The target is L-2-amino-thiazoline-4-carboxylic acid hydrolase from a Gammaproteobacteria bacterium.

Target sequence: MEPIAYLDRVKIQIEILLPLYRRLRQEIGATRAAELLREAVDEYARGVGAAAAAAPGSSLDRLRSLMPMFVAGAALEVEPLADDARNLAMNVRRCKYAEFFQSIGEPEFGAMITCDMDPPMTAGIGDDLELERSQTILKGGSHCDFRWRAKD

Starting minibinder sequence: GRRRRSAREVVEELERRFDRFAAEVRAAGDEEALYDVELFQYFARRIARDLRERGDEEALRRFAEFALEELRRRARAWRRRR

Here is the predicted structure of the unmutated complex.
Amino acid sequence: MEPIAYLDRVKIQIEILLPLYRRLRQEIGATRAAELLREAVDEYARGVGAAAAAAPGSSLDRLRSLMPMFVAGAALEVEPLADDARNLAMNVRRCKYAEFFQSIGEPEFGAMITCDMDPPMTAGIGDDLELERSQTILKGGSHCDFRWRAKD
Amino acid sequence: GRRRRSAREVVEELERRFDRFAAEVRAAGDEEALYDVELFQYFARRIARDLRERGDEEALRRFAEFALEELRRRARAWRRRR
């Protein structure tokens, strides 16, 4: 039996996460609700990275092990740039996560629960792994410019 | 007439309902629904903890009540699909 693609799982999950977030906004205001959500996502994403750190290999290898989940179902159109012992770099030219959240009028919520996972997840994988990313499609960029690098 | 539950009472009920539903889903072998329930529980716990640390008991109670009702709704929908 084929598992549900991660994009489809995200769609199912927001059926409850988005109403929770909207209710939180009602209770404590939009600014504070966003701060709490970002903190919660940061903690969650670090945990995802830490779980991957149990796998053998370098921090970059552990990161590579997570990629199939995110790209499943052709959810990302990836332009590879570098993939070697110290670097994993790519541009994402089309992102179905971004298209979905834009289509439901929730690009900011969508970015918090998808794009904003990437830096804390990177940190959870290993403190020797850095991510540079200056833009994402969901946040208004022309592409997502991922540049992971293993430090000394 | 019903008495208004305290935030603590609602959060405790929410936790019991999460545990019960997760166990039911696990026994059914529905790994995807189990993942979804556990994700829901994680974020609900994190938000509730933050509201409690702020001392906003009324916001905590109303949030927890909303989360509890959403969990019940999701559990009923899951059972109907079986």
């Amino acid at each position: 039996m084929e598992p549900i693609a991660y994009l489809d799982r995200v769609k199912i999950q927001i059926e409850i996460l988005l109403p929770l977030y909207r209710r939180l906004r009602q209770e404590i205001g939009a600014t504070r609700a966003a701060e709490l959500l970002r903190e919660a996502v940061d903690e969650y994403a670090r945990g995802v990275g830490a779980a991957a750190a149990a796998a053998p290999g370098s921090s970059l290898d552990r990161l590579r092990s997570l990629m199939p989940m995110f790209v499943a179902g052709a959810a990302l159109e990836v332009e590879p740039l570098a993939d070697d012992a110290r670097n994993l770099a790519m541009n994402v030219r089309r992102c179905k996560y971004a298209e979905f959240f834009q289509s439901i009028g929730e690009p900011e919520f969508g970015a918090m629960i998808t794009c904003d996972m990437d830096p804390p997840m990177t940190a959870g994988i290993g403190d020797d792994l850095e991510l540079e990313r200056s833009q994402t499609i969901l946040k208004g960029g022309s592409h997502c410019d991922f540049r992971w690098r293993a430090k000394d | 007439g019903r008495r208004r539950r305290s935030a603590r009472e609602v959060v405790e009920e929410l936790e019991r309902r999460f545990d019960r539903f997760a166990a039911e889903v696990r026994a059914a072998g529905d790994e995807e629904a189990l993942y979804d329930v556990e994700l829901f529980q994680y974020f609900a716990r994190r938000i509730a903890r933050d509201l409690r640390e702020r001392g906003d008991e009324e916001a905590l109670r109303r949030f927890a009540e909303f989360a509890l009702e959403e969990l019940r709704r999701r559990a009923r929908a899951w059972r109907r699909r079986r």

All structures here are computer models, and every effect on binding is predicted from them rather than measured.

## Design 1: position 43

The edit is binder phenylalanine 43 to leucine. The original ring rests against target Leu17, Ala40, Val41 and Tyr44. The change is predicted to weaken binding, so the starting sequence remains the parent sequence, on which the next edit is made. No reliable bound arrangement emerges; leucine is hydrophobic too, but probably too small to fill the ring's place.

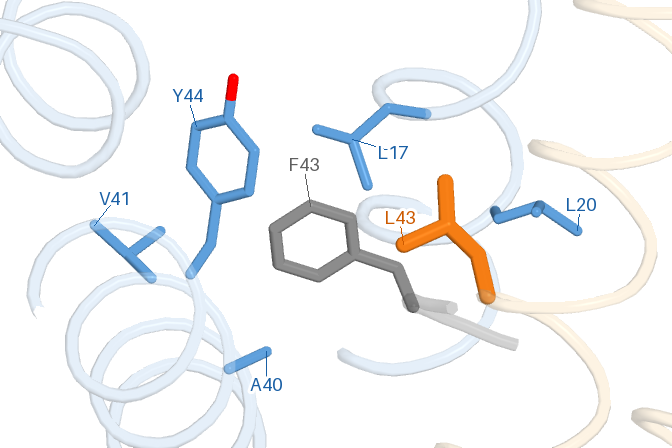
Binder phenylalanine 43 (old, gray) to leucine (new, orange), with target Leu17, Leu20, Ala40, Val41 and Tyr44 in blue. These views use one predicted model apiece and draw its polar contacts as dashes; a bond that most other predictions lack is treated as absent in the text.

## Design 2: position 47

Binder isoleucine 47, which touches target Leu24, changes to leucine. This is predicted to strengthen binding greatly, and the design becomes the parent sequence.

Leu47 reaches both Leu24 and Leu36 of the target. Elsewhere, binder Arg54 meets target Leu36 and binder Phe63 meets target Leu24, while binder Glu32 loses a hydrogen bond to the backbone of target Ile4. Leucine branches farther from the backbone than isoleucine, which likely suits this hydrophobic patch.

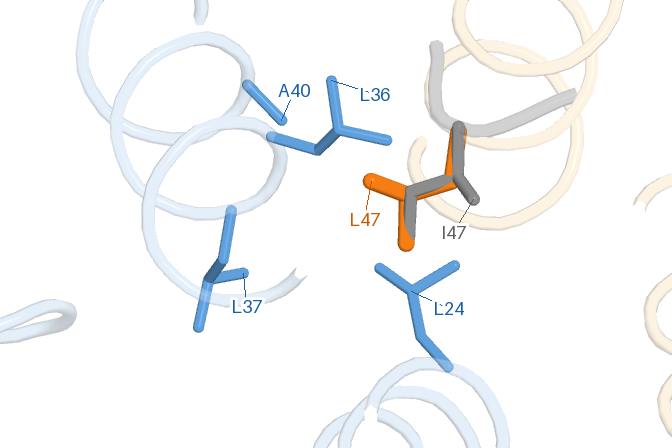
Binder isoleucine 47 to leucine, with target Leu24, Leu36, Leu37 and Ala40.

## Design 3: positions 43 and 62

The binder edits are phenylalanine 43 to valine and arginine 62 to lysine. Phe43 contacts target Leu17, Ala40, Val41 and Tyr44; Arg62 forms a salt bridge with target Glu27 near the like-charged Arg23. Together the edits are predicted to impair binding severely, and both are dropped. The complex cannot be modelled with confidence. Design 1 makes the lost ring a plausible cause, but the lysine's share is unknown.

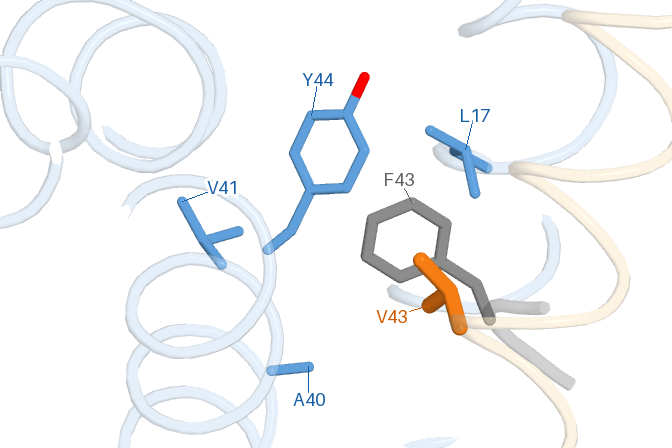
Binder phenylalanine 43 to valine, with target Leu17, Ala40, Val41 and Tyr44.

## Design 4: position 42

Next comes binder tyrosine 42 to phenylalanine. The tyrosine hydrogen-bonds to target Glu43 and lies against target Tyr44. Removing its hydroxyl is predicted to improve binding substantially, and the edit joins Leu47 in the parent sequence.

Phe42 leans on both target residues. Perhaps the ring sits better without a polar group to accommodate, though the contacts hardly explain so large a gain.

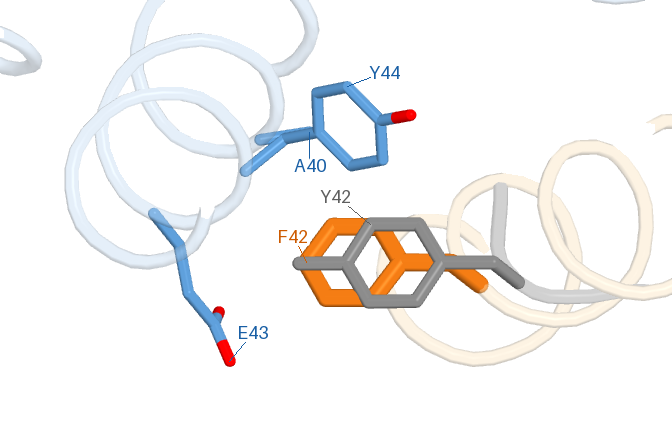
Binder tyrosine 42 to phenylalanine, with target Ala40, Glu43 and Tyr44.

## Design 5: position 54

Binder arginine 54, whose positive charge sits near target Arg32, changes to glutamine. The edit is predicted to be harmless but no help, and is not kept. Gln54 only grazes target Ile28, Arg32 and Leu36, so any relief from repulsion may be offset by sparse contact.

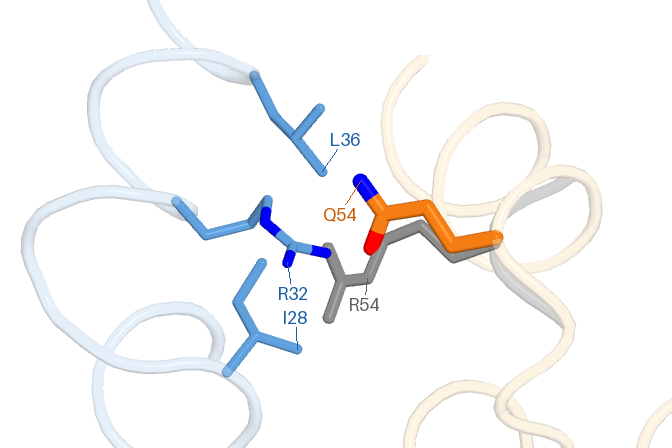
Binder arginine 54 to glutamine, with target Ile28, Arg32 and Leu36.

## Design 6: position 47

The edit is binder leucine 47 to methionine, replacing a side chain that spans target Leu24 and Leu36. It is predicted to be harmful, and leucine stays.

Met47 touches target Leu20 and Leu24 but misses Leu36. Binder Ala59 gains contact with target Glu27, while binder Leu51 and Phe63 part from target Ile28 and Leu24, respectively. Since isoleucine also misses Leu36, shape seems to matter here beyond hydrophobicity.

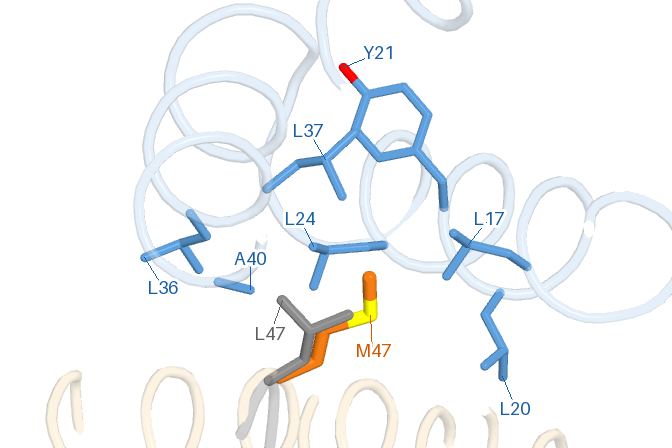
Binder leucine 47 to methionine, with target residues including Leu20, Leu24 and Leu36.

## Design 7: positions 39 and 74

This design combines binder leucine 39 to phenylalanine with arginine 74 to phenylalanine. Leu39 touches target Gln13 and Tyr44, and Arg74 touches target Ile16. Predicted binding is essentially unchanged, and neither edit is retained. Phe39 additionally reaches target Leu17, while Phe74 still meets Ile16, so the rings may largely duplicate existing packing.

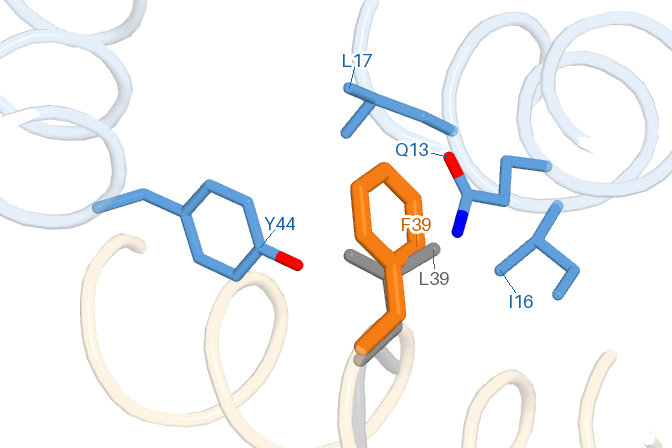
Binder leucine 39 to phenylalanine, with target Gln13, Ile16, Leu17 and Tyr44.

## Design 8: position 42

Binder phenylalanine 42, lying against target Glu43 and Tyr44, changes to lysine. This is predicted to weaken binding sharply, so the parent sequence stands. No dependable pose is found. Lysine could in principle pair with target Glu43, but that apparently cannot replace a broad, flat ring.

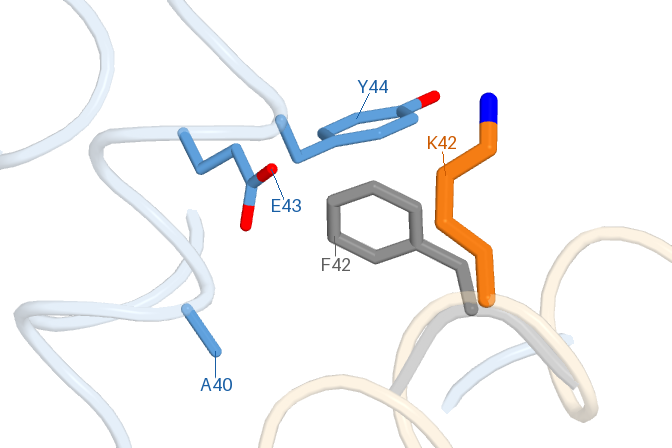
Binder phenylalanine 42 to lysine, with target Ala40, Glu43 and Tyr44.

## Design 9: position 46

Here the edit is binder arginine 46 to lysine. The arginine touches target Ala40 and forms salt bridges with target Glu39 and Glu43. The swap is predicted to be neutral and is set aside. Lys46 keeps the Ala40 contact and the Glu43 bridge, suggesting that the link to Glu39 is dispensable.

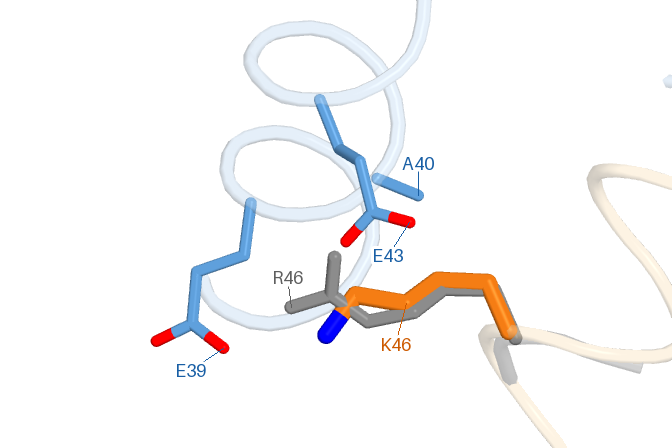
Binder arginine 46 to lysine, with target Glu39, Ala40 and Glu43.

## Design 10: position 42

Binder phenylalanine 42 changes to aspartate, at the spot where the ring meets target Glu43 and Tyr44. The edit is predicted to be very harmful and is discarded. The binder has no trustworthy placement on the target. Aspartate may repel target Glu43, but because lysine also fares badly, losing the ring is the likelier shared cause.

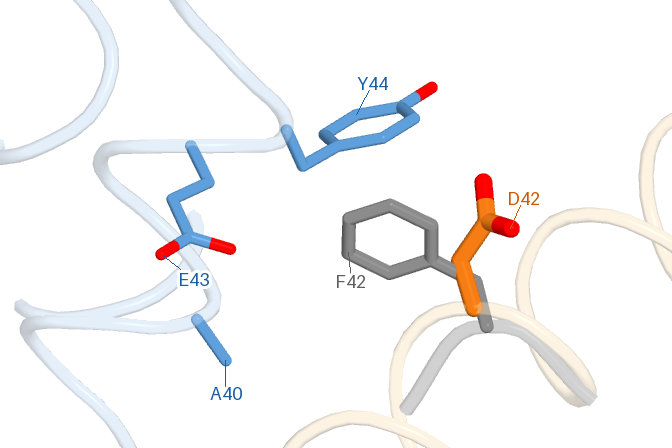
Binder phenylalanine 42 to aspartate, with target Ala40, Glu43 and Tyr44.

## Design 11: positions 50 and 56

The binder edits are aspartate 50 to glycine and aspartate 56 to leucine. Asp50 touches target Leu36 and sits near the like-charged Glu39; Asp56, in a loop, has no consistent target contact. The pair is predicted to be helpful, and both enter the parent sequence.

Gly50 only brushes target Leu36, and Leu56 skims target Ile28 and Arg32. Binder Leu51 now reaches target Leu36. Binder Arg54 leaves the vicinity of target Arg32 and forms a salt bridge with target Glu39, which binder Arg46 gives up. Removing a negative charge near Glu39 may permit this rearrangement, but neither edit is tested alone.

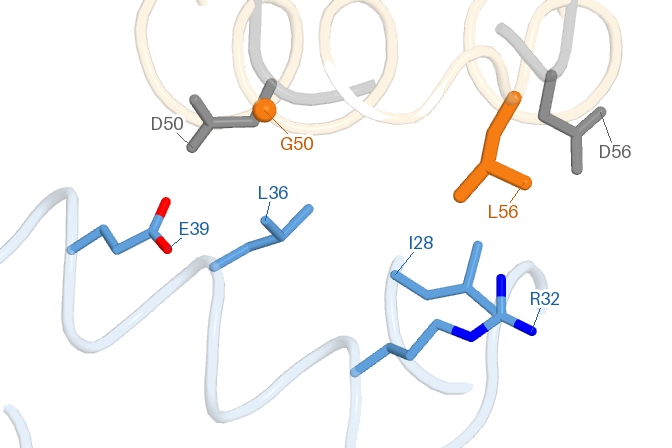
Binder aspartate 50 to glycine and aspartate 56 to leucine, with target Ile28, Arg32, Leu36 and Glu39.

## Design 12: position 69

Binder glutamate 69, which has no stable contact with the target, changes to arginine. The reversal is predicted to leave binding much as it is, and is not adopted. Arg69 lies near the like-charged target Arg23, perhaps at little cost because it is exposed to water.

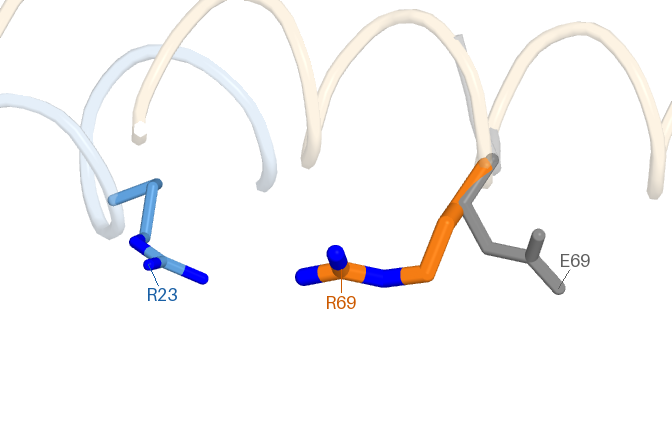
Binder glutamate 69 to arginine, with target Arg23.

## Design 13: positions 32 and 40

This design pairs binder glutamate 32 to aspartate with phenylalanine 40 to methionine. Glu32 makes no lasting target contact, while Phe40 covers target Ile16 and Leu20. The combination is predicted to be harmless, with no gain, and the parent sequence is unchanged. Asp32 forms a salt bridge with target Arg9, and Met40 preserves the ring's contacts, suggesting that a flexible hydrophobic chain can serve there.

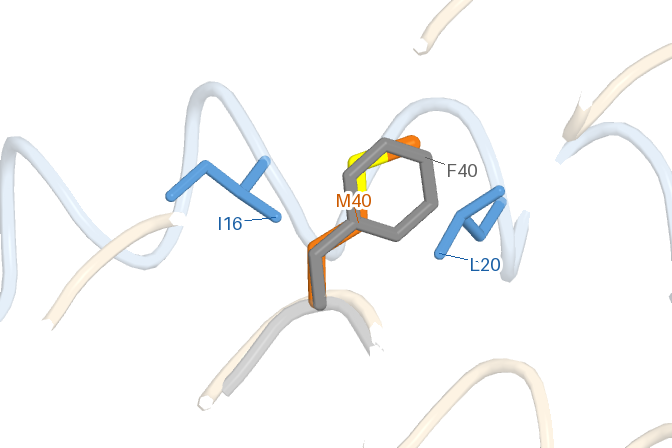
Binder phenylalanine 40 to methionine, with target Ile16 and Leu20.

## Design 14: position 32

Binder glutamate 32 to aspartate now appears alone, replacing a residue with no regular target partner. It is predicted to make little difference and is left out. This time Asp32 scarcely reaches target Arg9, so the salt bridge in design 13 is probably fragile.

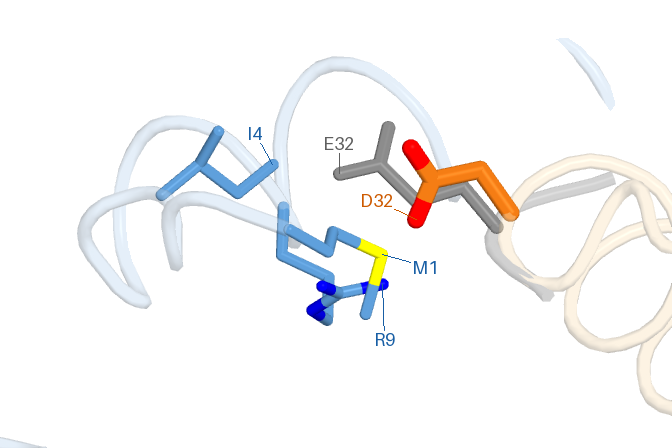
Binder glutamate 32 to aspartate, with target Met1, Ile4 and Arg9.

## Design 15: position 39

The sole edit is binder leucine 39 to phenylalanine, where leucine meets target Gln13 and Tyr44. Predicted binding holds steady, and the parent sequence keeps leucine. The ring retains those partners and adds target Ile16 and Leu17. The contacts do not explain why the extra reach brings no benefit.

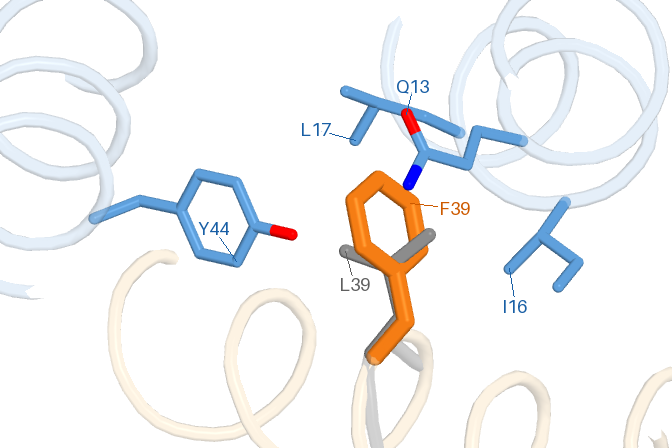
Binder leucine 39 to phenylalanine, with target Gln13, Ile16, Leu17 and Tyr44.

## Design 16: positions 39 and 67

Binder leucine 39 to phenylalanine is joined by alanine 67 to valine. Leu39 contacts target Gln13 and Tyr44, while Ala67 grazes target Leu20. The pair is predicted neither to strengthen nor to weaken binding, and is not kept. Phe39 again adds target Ile16 and Leu17, while binder Tyr35 loses its hydrogen bond to target Gln13. Val67 still only skims target Leu20, probably too lightly to matter.

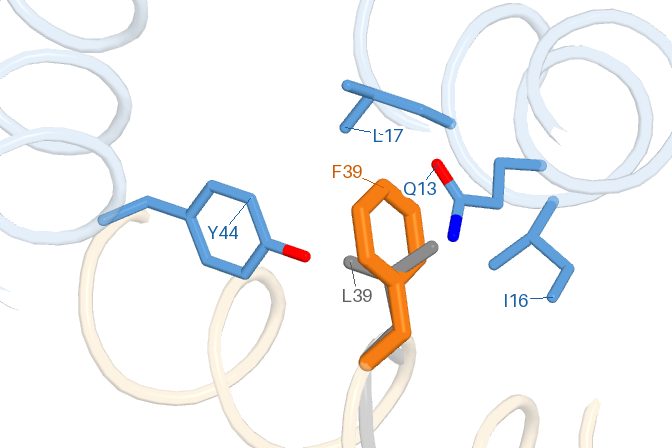
Binder leucine 39 to phenylalanine in design 16, with target Gln13, Ile16, Leu17 and Tyr44.

## Design 17: position 54

Binder arginine 54 to glutamine returns in a different setting: the arginine now touches target Leu36 and forms a salt bridge with target Glu39. The edit is predicted to be harmless, without improving anything, so arginine stays. Gln54 makes only glancing contact with target Arg32 and Leu36. The lost bridge evidently contributes little, so it is unlikely to explain design 11 by itself.

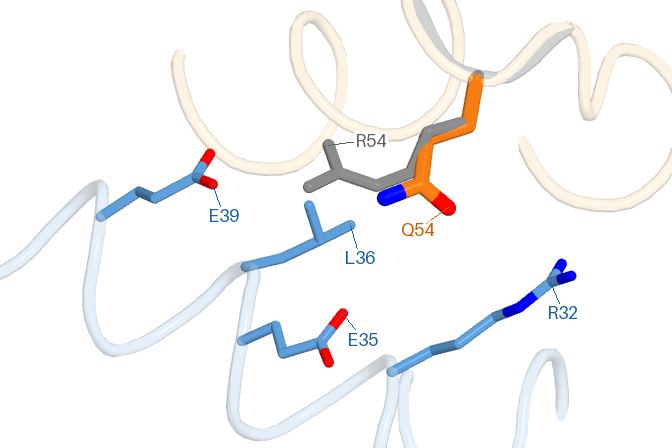
Binder arginine 54 to glutamine, with target Arg32, Glu35, Leu36 and Glu39.

## Design 18: positions 32 and 39

The binder edits are glutamate 32 to aspartate and leucine 39 to phenylalanine. Glu32 lacks a consistent partner, and Leu39 touches target Gln13 and Tyr44. Together they are predicted to have no appreciable effect, and neither is carried forward. Asp32 pairs with target Arg9 and Phe39 extends to target Ile16 and Leu17, but these additions seem to matter as little together as apart.

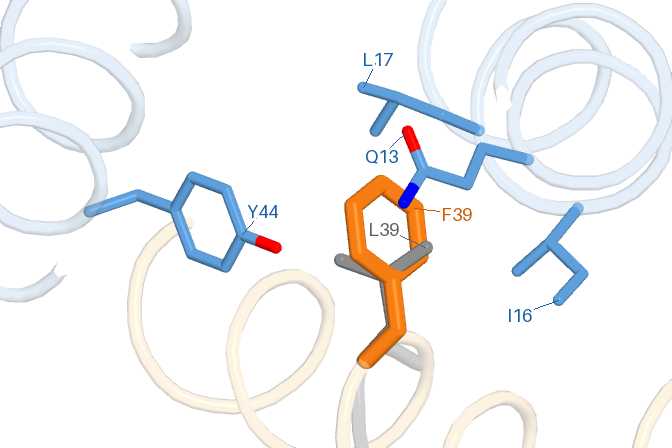
Binder leucine 39 to phenylalanine in design 18, with target Gln13, Ile16, Leu17 and Tyr44.

## What the target wants

Design 11 is the best overall, carrying Phe42, Leu47, Gly50 and Leu56. Its interface is modelled with confidence, and it is predicted to bind far more strongly than the starting binder.

Final sequence: GRRRRSAREVVEELERRFDRFAAEVRAAGDEEALYDVELFQFFARRLARGLRERGLEEALRRFAEFALEELRRRARAWRRRR

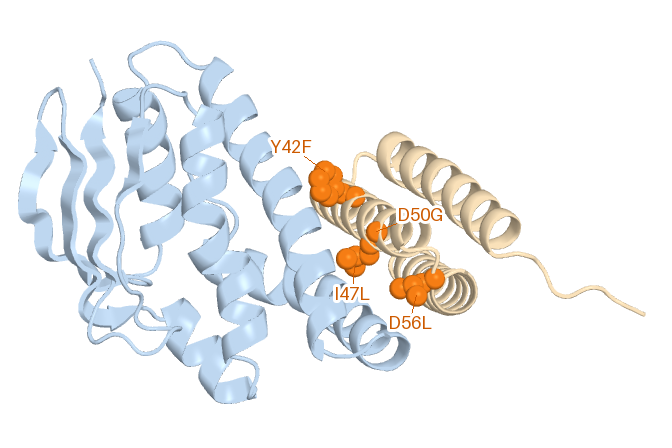
The final complex, with the target pale blue, the binder pale orange and side chains that differ from the start as orange spheres.

The predictions favor a closely fitted hydrophobic core on the binder's second helix. Binder position 43 favors phenylalanine against target Leu17, Leu37, Ala40, Val41 and Tyr44. Position 42 favors an aromatic ring without a hydroxyl beside target Glu43 and Tyr44, and position 47 favors leucine spanning target Leu24 and Leu36. Binder Phe40, Leu51, Phe63 and Phe66 extend this surface across target Ile16, Leu20, Leu24 and Ile28, although only position 40 among them is varied.

Around the core, the models place binder Arg46 and Arg49 against target Glu43, binder Arg62 against target Glu27, and binder Asp36 against target Arg9. They also favor replacing binder Asp50 and Asp56 together with glycine and leucine. Binder positions 32, 39, 46, 54 and 69 tolerate the edits tried, but extra contacts or salt bridges there bring no clear predicted gain.

Above all, the predictions argue against shrinking binder Phe43, putting either charge at position 42, or exchanging Leu47 for isoleucine or methionine.